# Shaping an antibody against a RelE/ParE family toxin

The target is a bacterial RelE/ParE family toxin from a type II toxin-antitoxin system. The site spans two helices and neighbouring strand and loop residues, where lysines and arginines flank a hydrophobic patch.

Target sequence: MTYQIRIPKVVQKQLQKLKEPTRQRILDSLRQMQEQPRFGNAIKMKNSEGYRLRVGDYRVLYDIDDAAQVVTIRRVAHRRDVYRAP

The binder is an antibody Fv with heavy and light chains, and numbering runs sequentially along each chain.

Starting design: VH: QVQLVQSGAEVKKPGSSVKVSCKASGGTFSSYNFSWVRQAPGQGLEYLGWILPVVDEKKYNEKFKGRVTITADKSTSTAYMELSSLRSEDTAVYYCAREVYDTETDEELMYWGQGTMVTVSS VL: DVVMTQSPLSLPVTLGQPASISCRSSQSVLDEYGNTELYWFQQRPGQSPRRLIYKVSNRASGVPDRFSGSGSGTDFTLKISRVEAEDVGVYYCMQDAQIPYTFGQGTKLEIK

Backbone model:
């Protein structure tokens, strides 16, 4: 059973601003979430809803809705910026 | 350099379907959305929907109530729009469009296909 | 649906003179991240549309600086400081804050 990945417009633009090879690594990780949203080095965050995945110096923040089988990507940003408001 | 090349003009009878293609070259195919917009003769622009190929995410204009299907083929870098149960009011030029971010200039760019005329007549 | 209303719908202008086009949205065009998702497009005769302005006031690449956008809330304006012959065409405002994305009716700019 696979998950549908939802990428809001703001996040689509964050992905578009990445340079290679980082963009491709993050895209590969998003595709892997379709099969296993909690794979690899993903961490459930303690002080907020959702999960964090590390890809190099970048972080992907996302939410998992297991009932709907939907993963929503909330933010893609460099680790120094990821917890700032978008 | 990004280019969007659409399939050729179509003449269709009412009740049939049309599938318009939009082939992208340049840029990254799967990480940018493709939008479909139409323009009836002498009229304004109307969104049909979009697809984000990397994860097959789609959104449609509910006005079309399931008559529109948008797909993408990553291996050929081609997006498709299929409109079924055609009516005379579906006669329009159909455009694909794509947003692209240029990392060298730090600019948001938008590219449009040349348009595909679909004529529905009995 | 968010209704985008442009005025005027027909705009004859003398070469070298300014032009101004208004756009009003029926609802907020703020997205969930606080961006005002209001855009302006130009369609020259026989051509595909092109984006002139994104997010209210940002000129797209290759757009001359005689074009400017402004506005807030639900009221927005596109201005051309000195109209040139190549500016003939139809201008559309558009919102993509809410599905479905919607365009204004268009304003046809002509040289008189």

All structures and outcomes here are computed predictions, plausible but unconfirmed by measurement.

## Light CDR1 and the heavy loops around target Q16

Would light Y33F hurt how this binder sticks to the target? No, it likely has no real effect, and the starting sequence remains the working design. The tyrosine rests against target V10 and P86 and hydrogen-bonds to the backbone of R74. Phenylalanine, lacking the hydroxyl, loses that bond and lies against target P8 and V10, which suggests the bond is dispensable.

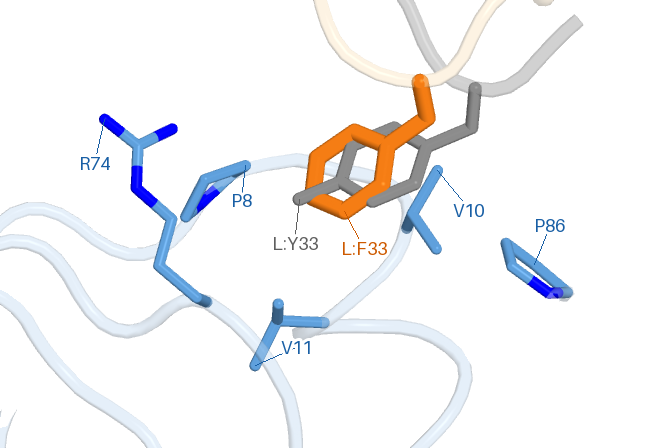
Light Y33F, with the old side chain gray, the new one orange, and target P8, V10, R74 and P86 in blue. Only one of the repeated predictions is pictured each time, with dashes for its possible hydrogen bonds; a bond that most other predictions lack is treated as absent in the text.

How do heavy S31V and Y101F rate as a joint change? Beneficial, the prediction says, and both enter the working design. Serine only grazes target Q16, R23 and L27, whereas valine settles against Q16 and L27. Phenylalanine extends the tyrosine's contact with target K17 to K13 and Q16, and both new residues form backbone hydrogen bonds with Q16. A closer fit may explain the gain, though neither change can take the credit alone.

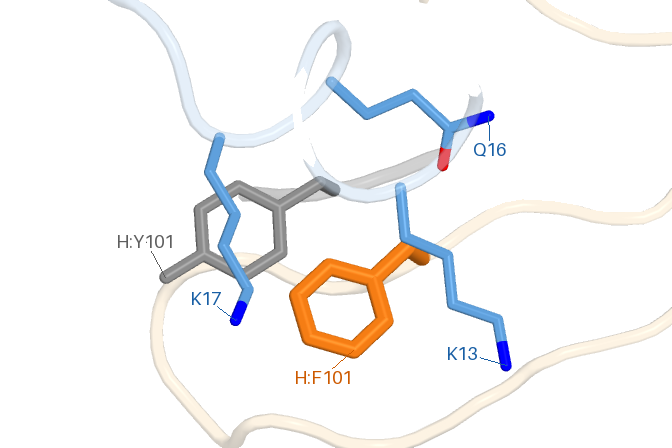
Heavy Y101F beside target K13, Q16 and K17.

If the working design acquires light Y33E, which way does binding move? Sharply downward, as modelled, so tyrosine stays. Glutamate still touches target V10 but gives up P8 and the bond to the R74 backbone. Elsewhere, light E37 gains a salt bridge to target K9, but light E32 loses one to target R6, and heavy V54 and F101 lose backbone hydrogen bonds to target R31 and Q16, respectively. A negative charge beside this nonpolar spot may unsettle the wider interface.

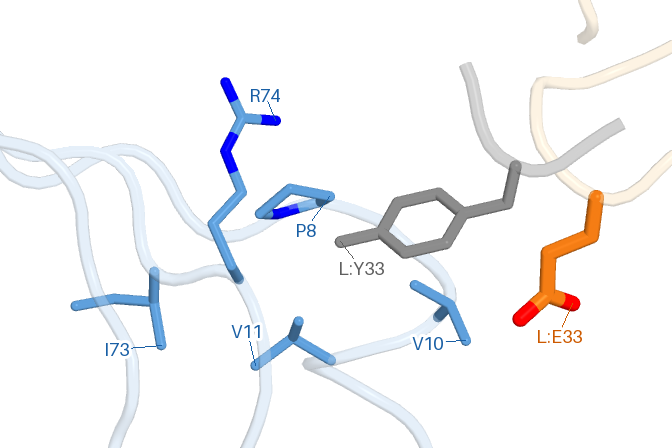
Light Y33E near target P8, V10 and R74.

## The helix carrying target L27 and R31

Would heavy S30E weaken the binder's hold? No, it is actually predicted to help, and it is kept. Serine merely brushes target L27, while the longer, negatively charged glutamate reaches target R31. The resulting salt bridge is the likely source of the gain.

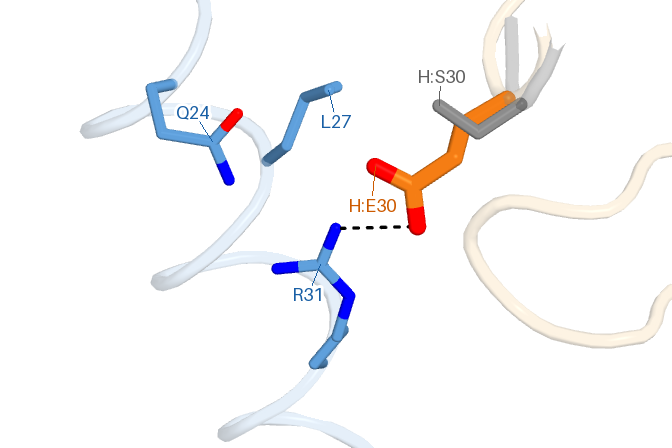
Heavy S30E with target Q24, L27 and R31.

What is the verdict on heavy V54W? It is predicted to be very harmful, so valine remains. Valine fits against target L27, but with tryptophan no reliable bound arrangement emerges. There are no new contacts to interpret, although the double ring may simply be too large for the space.

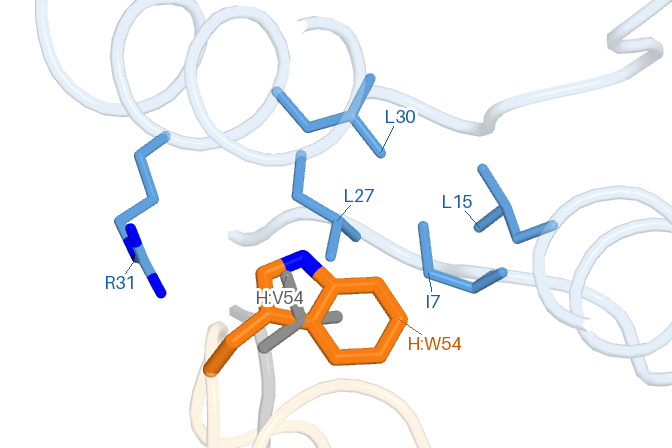
Heavy V54W with target I7, L15, L27, L30 and R31.

## Heavy CDR3 along target K13, Q16 and K17

Where would heavy F101L take binding? Probably nowhere: the prediction stays flat, and phenylalanine is retained. Leucine preserves the contacts with target K13 and K17 and the backbone hydrogen bond to Q16, and also leans on Q16. An aromatic ring therefore seems unnecessary here.

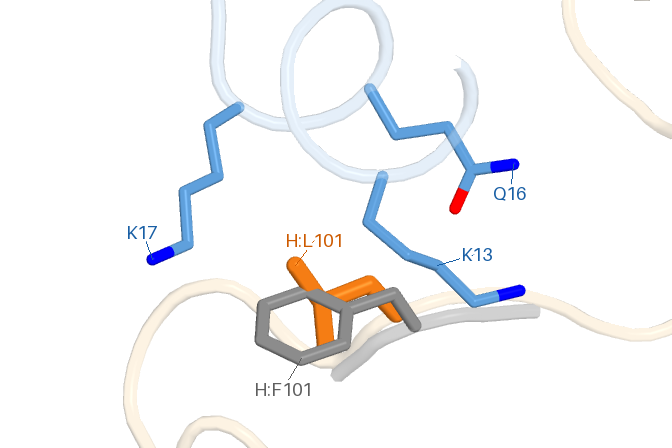
Heavy F101L beside target K13, Q16 and K17.

Would heavy V100D hurt binding? No, it is expected to help, and it joins the working design. Both residues scarcely reach target Q16, so direct contact does not explain the result. Light E37 gains a salt bridge to target K9, and aspartate may act indirectly, by influencing the loop or complementing the site's positive charge.

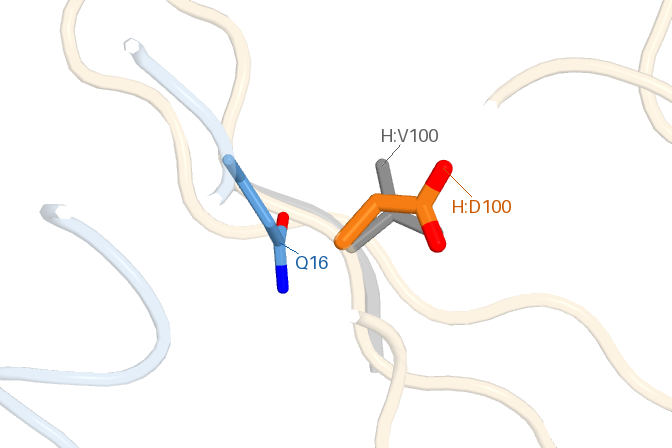
Heavy V100D near target Q16.

## Around the hydrophobic patch

How does the pairing of heavy V31I and E57R rate? Neutral in the prediction, and neither is kept. Isoleucine holds on to target Q16 and L27, trades L15 for R23, and loses the backbone bond to Q16. Arginine lies against target R6 as glutamate does, but without the hydrogen bond to the I7 backbone. The pair seems tolerated, though one change could be masking the other.

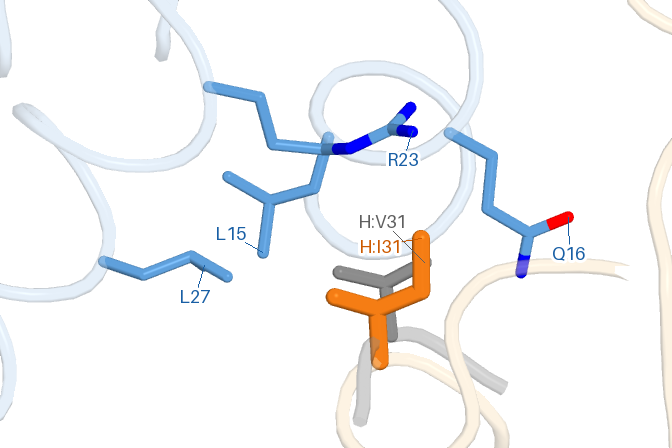
Heavy V31I among target L15, Q16, R23 and L27.

With light Y33R, which direction would binding go? It is predicted to stay level, so tyrosine remains. The ring's contacts with target P8 and V10 disappear, and arginine finds no lasting partner. Heavy V55 picks up target Q34, while light E37 loses its bridge to target K9. Since the ring appears expendable, the penalty for glutamate here more plausibly comes from its negative charge.

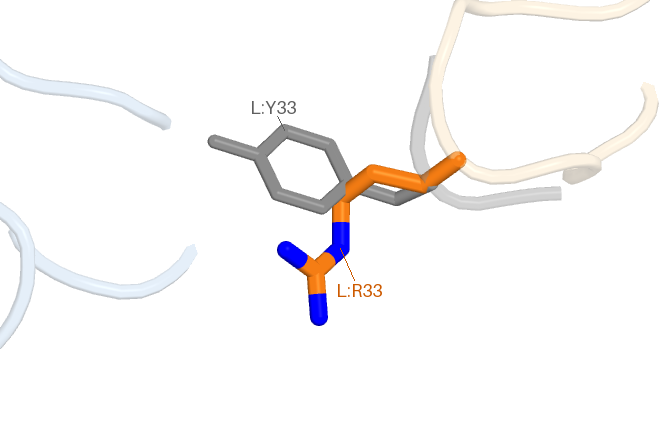
Light Y33R, with the old binder laid onto the new pose and no target residue close enough to draw.

Would heavy E30S loosen the binder's grip? Yes, it is predicted to hurt, and glutamate stays. The salt bridge to target R31 gives way to a faint touch on L27, and heavy V31 slips off target L15. This reversal supports the value of the charge pair.

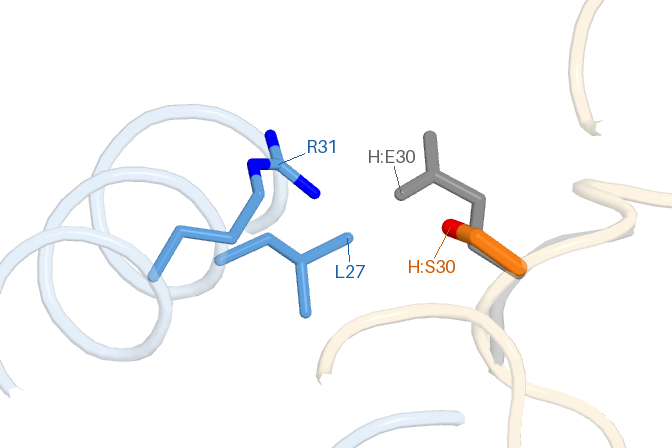
Heavy E30S with target L27 and R31.

## The heavy loops facing target Q12 to K17

How do heavy D100V and T103A rate together? Harmful, by the prediction, and both are set aside. Valine skims target Q16 much as aspartate does, and alanine keeps threonine's contact with target K17, but the bridge from light E37 to target K9 is lost. Undoing the earlier gain at heavy 100 could account for the drop, leaving the effect of T103A unknown.

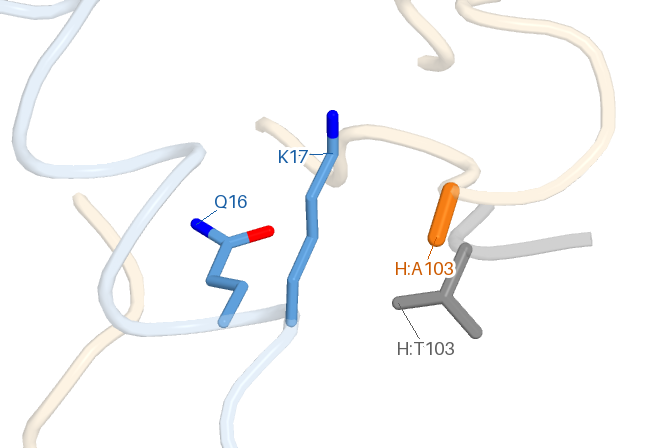
Heavy T103A beside target Q16 and K17.

If heavy N33T is introduced, where does binding head? Most likely nowhere, as modelled, so asparagine is retained. Threonine turns a marginal contact with target Q12 into a hydrogen bond. Such a bond may bring little net benefit when its partners could otherwise bond to water.

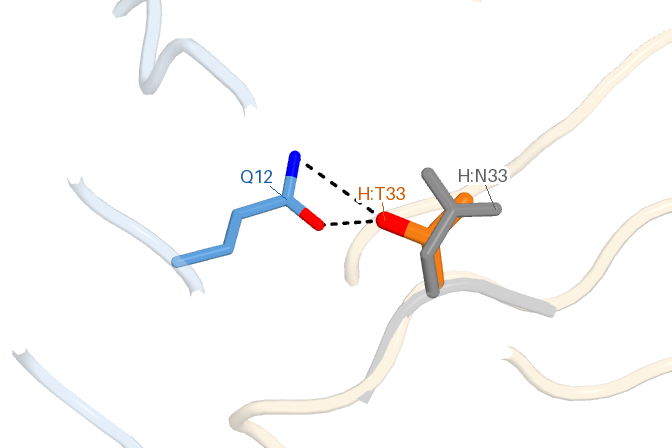
Heavy N33T next to target Q12.

Would heavy D100L hurt how the binder sticks? Yes, binding is expected to weaken, and aspartate stays. Leucine makes no more of target Q16 than aspartate does, and light E37 again loses target K9. That bridge also disappears without penalty in the light Y33R step, so a preference for negative charge over a hydrophobic side chain at heavy 100 is the simpler inference.

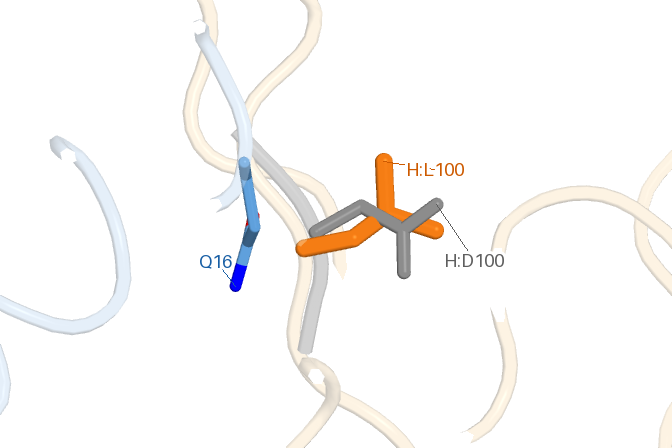
Heavy D100L near target Q16.

How should heavy F101P be rated? Severely harmful, according to the prediction, so it is dropped. Proline keeps the contact with target K13 and presses on Q16, but the backbone hydrogen bond to Q16 is gone. Proline has no amide hydrogen to donate and restricts the loop's shape, and either property could be responsible.

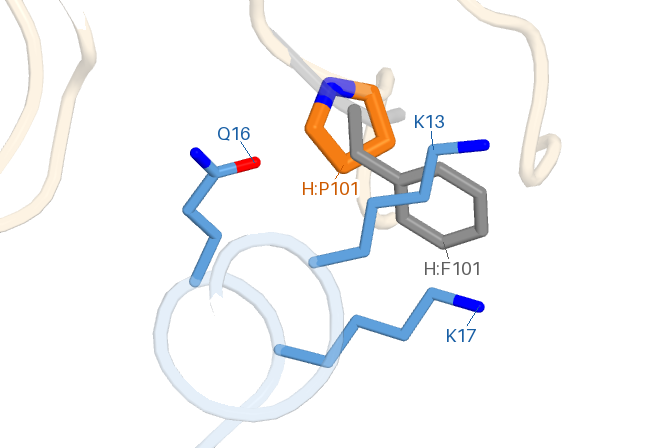
Heavy F101P with target K13, Q16 and K17.

Which way would heavy F101M shift binding? Neither way, in the prediction, and phenylalanine remains. Methionine maintains the target K13 contact and the backbone bond to Q16, and adds K17. Light Y33 regains its bond to the target R74 backbone, while heavy V31 loses target L15 and light E37 loses target K9. Like leucine, methionine seems to offer enough nonpolar surface for the lysines' hydrocarbon stems.

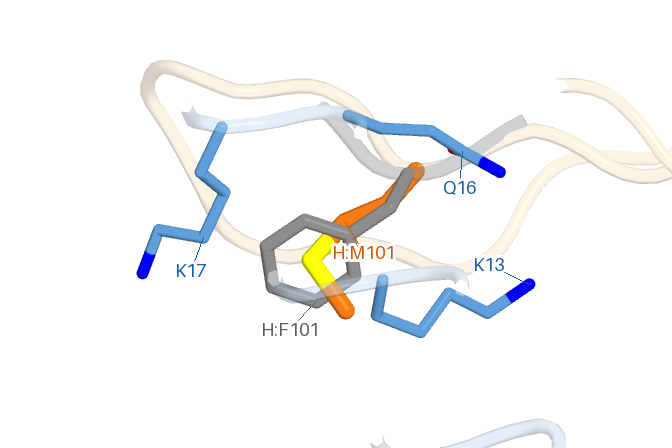
Heavy F101M alongside target K13, Q16 and K17.

## Light-chain contacts with target K9 and R74

Would light E32R and Y39W together hurt binding? Yes, they are predicted to, and neither is adopted. Arginine forfeits glutamate's salt bridge to target R74 and only grazes P8 and T72. Tryptophan loses tyrosine's hydrogen bond to target K9 and makes no stable contact, while heavy K59 ends up near the similarly charged target R6. Either lost interaction could matter, and this step cannot separate them.

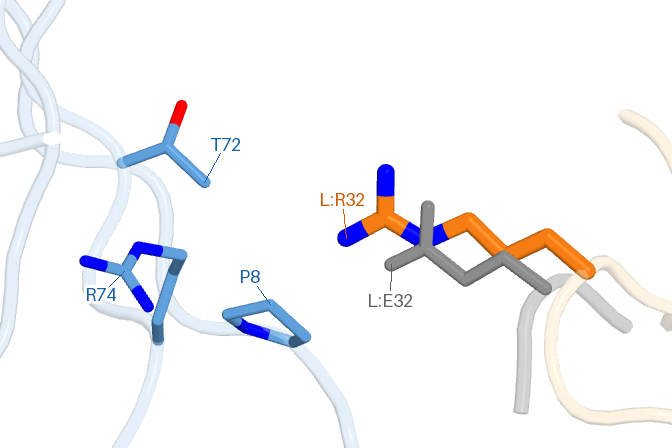
Light E32R near target P8, T72 and R74.

## The interface as a whole

The best design carries heavy S30E, S31V, V100D and Y101F. It is predicted to bind far better than the start, with a confidently modelled interface.

Final design: VH: QVQLVQSGAEVKKPGSSVKVSCKASGGTFEVYNFSWVRQAPGQGLEYLGWILPVVDEKKYNEKFKGRVTITADKSTSTAYMELSSLRSEDTAVYYCAREDFDTETDEELMYWGQGTMVTVSS VL: DVVMTQSPLSLPVTLGQPASISCRSSQSVLDEYGNTELYWFQQRPGQSPRRLIYKVSNRASGVPDRFSGSGSGTDFTLKISRVEAEDVGVYYCMQDAQIPYTFGQGTKLEIK

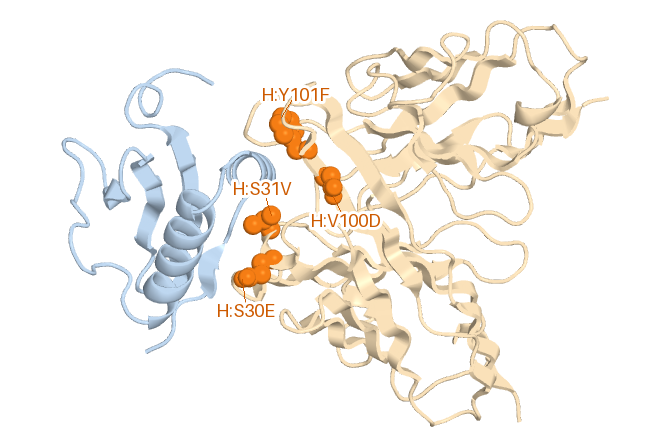
The final complex, with the target pale blue, the binder pale orange and the side chains that differ from the start as orange spheres.

The predictions favor compact hydrophobic residues surrounded by acidic ones. Heavy V31, L52, V54 and V55 cover the patch formed by target I5, I7, L15, L27 and L30. Heavy 101 suits phenylalanine, leucine or methionine, each preserving the backbone bond to target Q16.

Among the acids, the best supported are glutamate at heavy 30, paired with target R31, and aspartate at heavy 100, despite its minimal contact. Light E32 pairs with target R74, while heavy E99 and light E37, Y39 and D96 surround target K9, though their individual contributions are untested.

The predictions disfavor tryptophan at heavy 54, proline at heavy 101, valine or leucine at heavy 100, and light E32R combined with Y39W. Even on this basic site, acid needs careful placement: light 33 accepts tyrosine, phenylalanine or arginine, but glutamate there carries a large predicted cost.